The target, a bacterial phosphohydrolase: MNTGYIKVSYVIMDKFNMQFRENLVSEMKKTFGKDQRRINHALSVLKYAEEILEGEKADRLTVTAAAILHDIGIQEAERKHNSSAPRFQELEGPPIAREILQRLGFDEKLVEHVCRIVGSHHSAKDIDDPEFRIVWDADLLVNVPDEHANLKGDEMKSFISKVFRTDSGRRIANEAFLE

The starting design, a 71-residue minibinder: QEEDEEEEEEEEEARKMMRKMLRFILNLLKRMRKDKKSGKKSDSEDSEEQRENFRQYLQFYLLFLVFMRLQ

The site centred on a helical stretch of the target bearing Ile12, Met13, Phe16, Gln19 and Phe20, and extended to Leu104 and the loop from Gly105 to Asp107. The binder's first helix reached from target Met13 across to that loop, while its second laid aromatic side chains along the helical stretch. All structures and outcomes described here were computed, and none was measured in a laboratory.

Round 1 made E7G in the starting design, and once it was in the sequence, predicted affinity was essentially unchanged. Neither glutamate nor glycine at this first-helix position kept a steady contact with the target, although binder Met68 gained one with target Tyr5. The starting design remained the current lead.

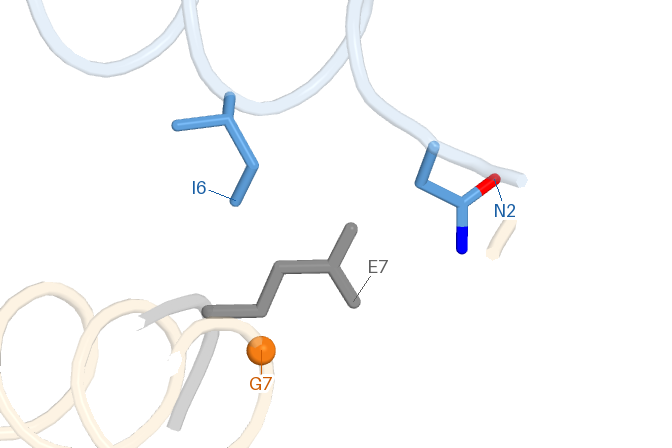
E7G is shown with target Asn2 and Ile6; close-ups have the old side chain in gray, the new one in orange and target residues in blue. The close-ups each come from a single predicted structure, whose polar contacts are dashed; the text counts only contacts that most of the models share.

In round 2 the binder took on M21W+R31L+F60E+Q71V, and the result was a predicted loss of binding. Binder Met21 and Phe60 had both rested against target Phe16, binder Arg31 had paired with target Glu99, and binder Gln71 had hydrogen-bonded to target Ser9. The variant could not be placed reliably and was dropped. Putting a charge beside target Phe16 may have been costly, but no edit was tested alone.

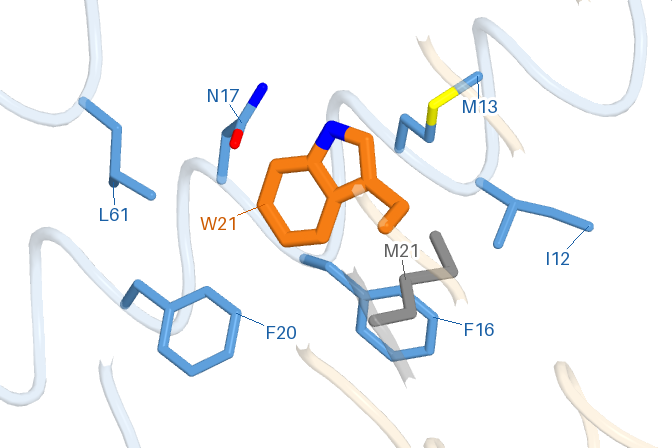
M21W is shown among target residues including Met13, Phe16 and Phe20.

Round 3 brought K20Q+F24I, a predicted improvement. On the first helix, Lys20 had formed a salt bridge with target Asp59; glutamine hydrogen-bonded to it instead and also touched target Leu61. Binder Ile24 kept the phenylalanine's contacts with target Phe20 and Gly105 but gave up Leu104 and Phe106. A compact hydrophobic side chain may have fitted more easily, though either edit could explain the gain. This variant became the current lead.

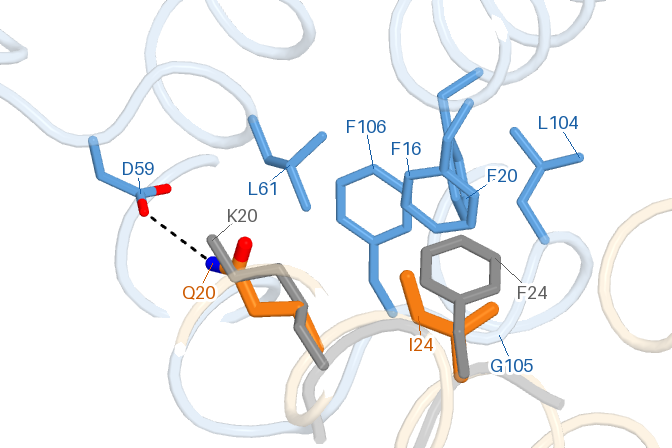
K20Q+F24I is shown with target residues including Phe20, Asp59, Leu61 and Gly105.

With L28V in place in round 4, modelled binding was weaker than for the current lead. Leu28, on the first helix, had nestled against target Leu104 and Gly105, which the shorter valine only grazed. Nearby, binder Arg31 left target Gln102, paired with Glu99 and approached the like charge of Arg103. Lost reach was a plausible cause, and leucine stayed.

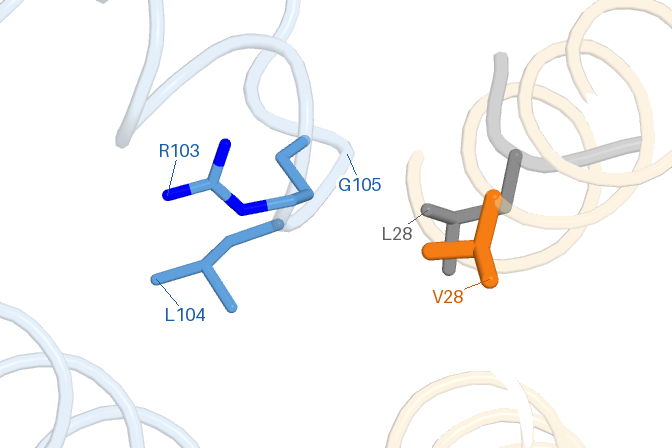
L28V is shown beside target Arg103, Leu104 and Gly105.

The Q71L variant of round 5 was predicted to engage the target about as strongly as the current lead did. The binder's terminal residue lost its contact with target Tyr5, while binder Glu11 gained one with target Met1. The terminal contact appeared dispensable, and the edit was not kept.

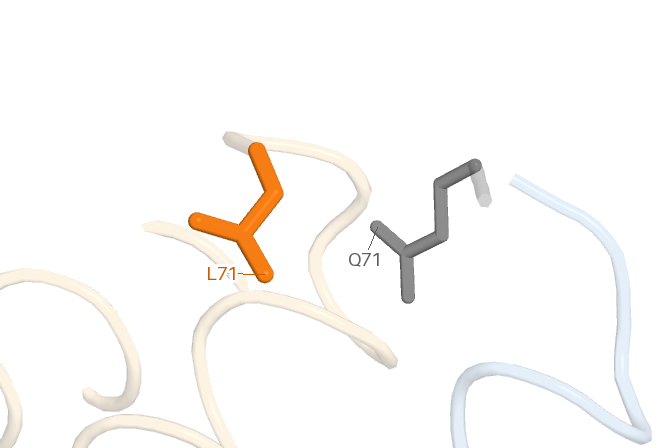
Q71L is shown with the old binder laid onto the new pose and no target residue close enough to draw.

Following I24A+Q71W in round 6, computed affinity turned out lower. Binder Ile24 had lain against target Phe20 and Gly105, and binder Gln71 against target Tyr5, but the variant had no dependable pose for comparison. Alanine may have left a hydrophobic gap, although the bulky tryptophan could also have contributed. Both edits were discarded.

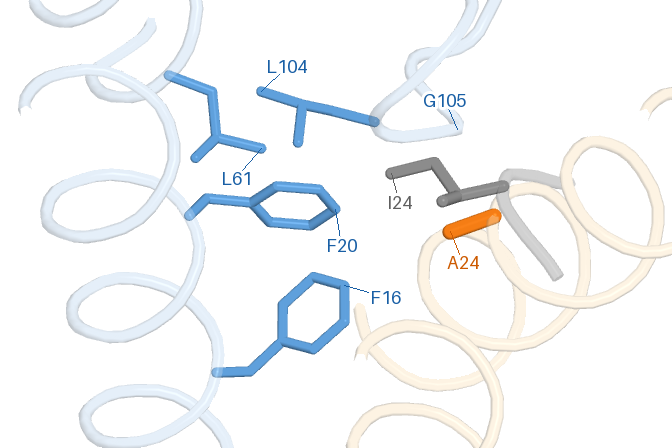
I24A is shown amid target Phe16, Phe20, Leu61, Leu104 and Gly105.

Once L70N was introduced in round 7, expected affinity stayed about level. Leu70, at the end of the second helix, had only brushed target Tyr5, whereas the asparagine made a backbone hydrogen bond with it. Such a peripheral bond may offer little over bonding to water. The current lead stood.

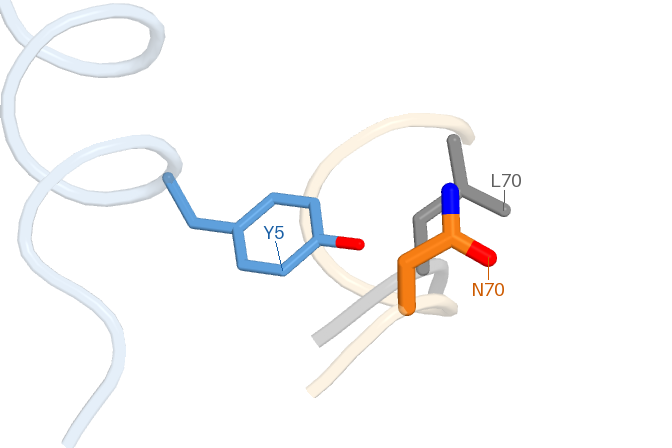
L70N is shown next to target Tyr5.

When the binder took on L28F+L63F in round 8, the result was a large predicted loss of binding. Binder Leu28 had met target Leu104 and Gly105, and Leu63 on the second helix had met target Ile12. No reliable pose emerged, so crowding by one or both rings was only a possible explanation. The pair was rejected.

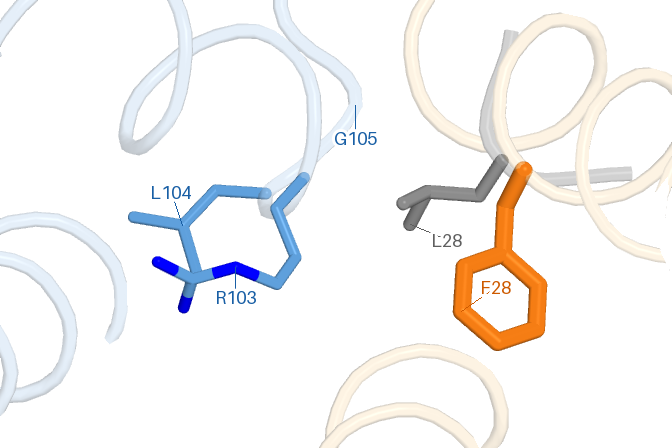
L28F is shown with target Arg103, Leu104 and Gly105.

In round 9, F64M was computed to be an improvement. On the second helix, methionine lay against target Ser9 and Ile12 just as phenylalanine had. Elsewhere, binder Ile24 lost touch with target Phe20, and binder Leu63 with target Ile12. These contacts did not explain the gain, though a flexible side chain might settle more comfortably than a ring. The edit was carried forward.

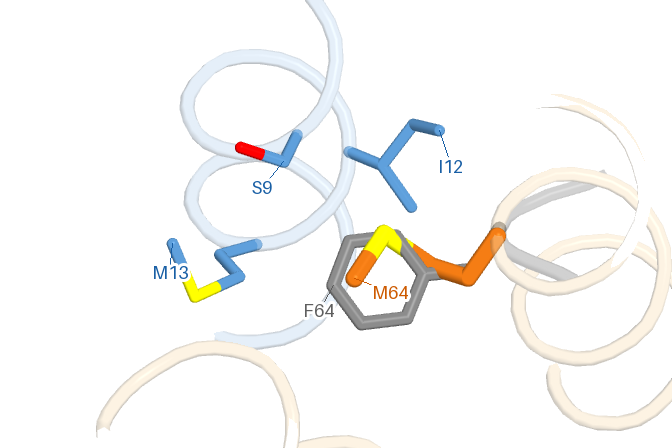
F64M is shown with target Ser9, Ile12 and Met13.

With L28A in place in round 10, predicted binding was weaker than for the current lead. Alanine lost the leucine's hold on target Leu104 and Gly105. Binder Arg31 also parted from target Gln102, and binder Asn53 lost its hydrogen bond to target Asn23. Like valine, alanine seemed too short to span the gap, and leucine was retained.

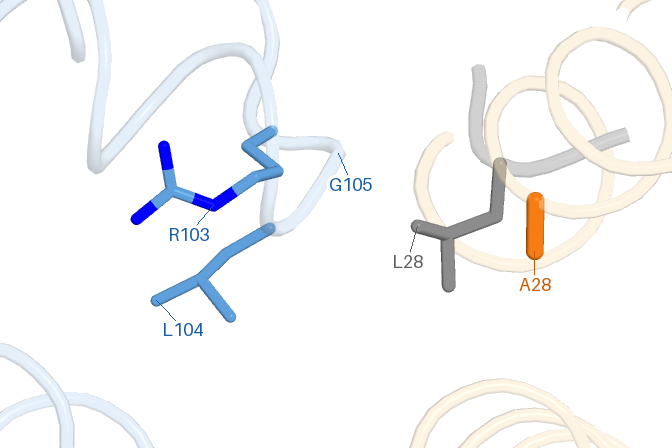
L28A is shown alongside target Arg103, Leu104 and Gly105.

The F67W variant of round 11 was modelled as engaging the target more strongly than the current lead did. Phe67, late in the second helix, had touched target Val8, and the larger indole covered Ser9 as well. Binder Glu10 gained packing and a hydrogen bond with that serine, and binder Glu13 met target Met13. Broader coverage of this end of the site probably helped, and the edit joined the current lead.

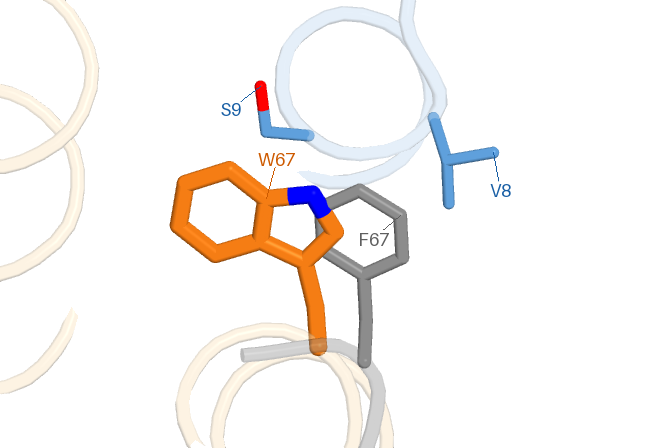
F67W is shown with target Val8 and Ser9.

Following E13D in round 12, predicted affinity turned out much the same. The shorter acid on the first helix stayed against target Met13 and added a hydrogen bond to target Tyr10. The new bond brought no evident benefit, so glutamate remained.

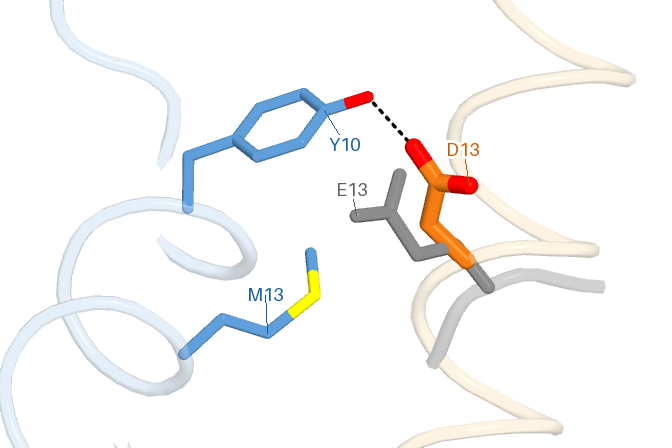
E13D is shown beside target Tyr10 and Met13.

Once R23I was in the sequence in round 13, computed affinity was higher. Both side chains leaned on target Asp107 from the first helix, so the contacts left the gain unexplained. The arginine's original salt bridge to that aspartate was already absent in the current lead, which may have made its charge expendable. Isoleucine was kept.

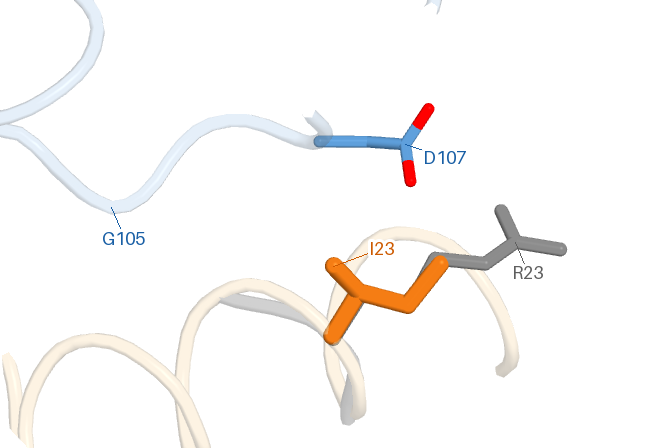
R23I is shown with target Gly105 and Asp107.

In round 14 the second helix took on D46E+Q56N+F60L+L63Q, and the result was a predicted improvement in binding. Position 46 traded a salt bridge with target Lys30 for a glancing contact with target Arg103. Binder Asn56 stayed against target Gln19 and added a hydrogen bond to it. Binder Leu60 kept target Lys15 and Phe16 but released Gln19, while binder Gln63 touched target Ile12 as leucine had. A polar partner may have suited target Gln19, but no single edit could be credited. All four were adopted.

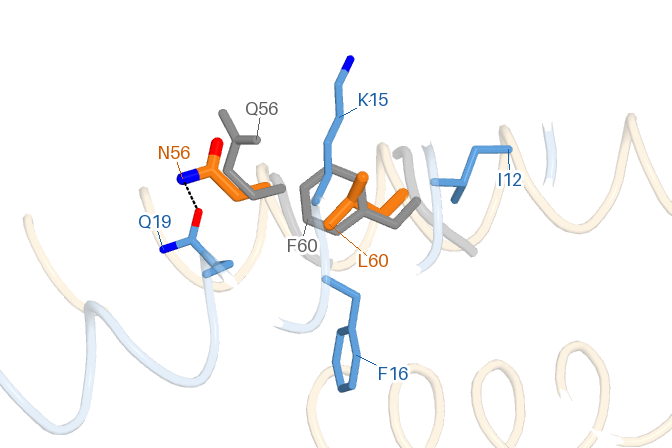
Q56N+F60L is shown with target Ile12, Lys15, Phe16 and Gln19.

In round 15, N27D was predicted to be a severe setback. Asn27, on the first helix, had hydrogen-bonded to the backbone of target Gly105; aspartate stayed in contact but lost the bond. An amide can donate a hydrogen bond to a backbone carbonyl and a carboxylate cannot, which probably explained the loss. New contacts from binder Gln20 to target Phe16 and from binder Arg31 to the backbone of target Arg103 did not compensate, and the edit was dropped.

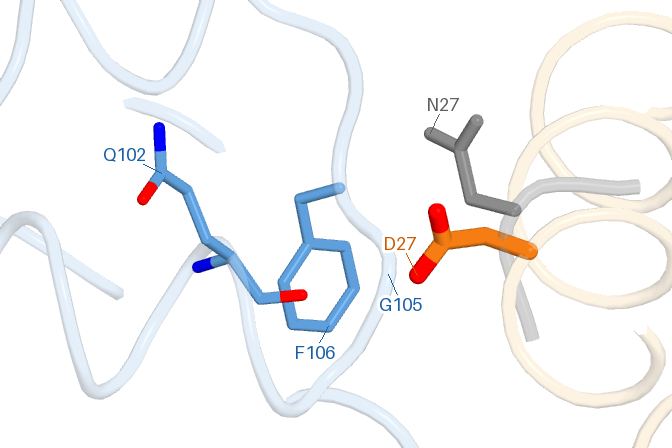
N27D is shown with target Gln102, Gly105 and Phe106.

The best design overall came from round 14: QEEDEEEEEEEEEARKMMRQMLIIILNLLKRMRKDKKSGKKSDSEESEEQRENFRNYLQLYLQMLVWMRLQ

It carried K20Q+R23I+F24I+D46E+Q56N+F60L+L63Q+F64M+F67W and was predicted to bind far better than the starting design, through a confidently modelled interface.

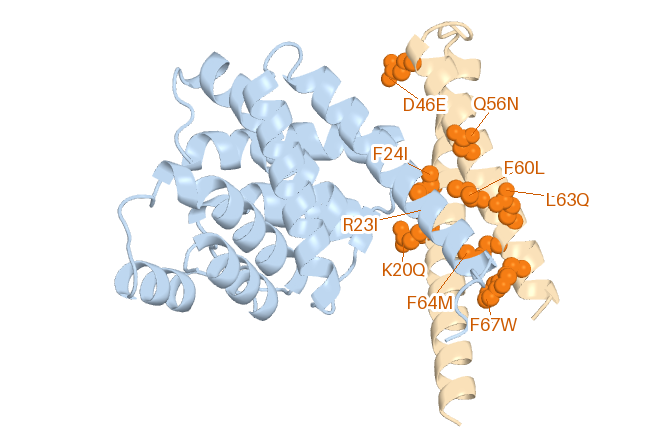
The whole final complex is shown with the target in pale blue, the binder in pale orange and side chains that differ from the start as orange spheres.

Against this target, the predictions favored a hydrophobic core of mostly medium-sized side chains. Binder Met17, Met21, Ile24, Tyr57 and Leu60 surrounded target Phe16, binder Met64 covered target Ile12 and Met13, and a large aromatic at position 67 extended over target Val8 and Ser9. Near the target's loop, they favored a hydrogen-bond donor at binder position 27, the reach of leucine at 28, and isoleucine over arginine at 23. Neutral amides at 20 and 56 supplied further hydrogen bonds, although these, like Ile24 and Leu60, were tested only alongside other edits.

The clearest things to avoid were aspartate at 27 and a shortened side chain at 28. Alanine at 24, glutamate at 60 and phenylalanine at 28 or 63 were suspect, but only from combined edits. Single edits at binder positions 7, 13, 70 and 71 left predicted binding about the same, even when they added a hydrogen bond.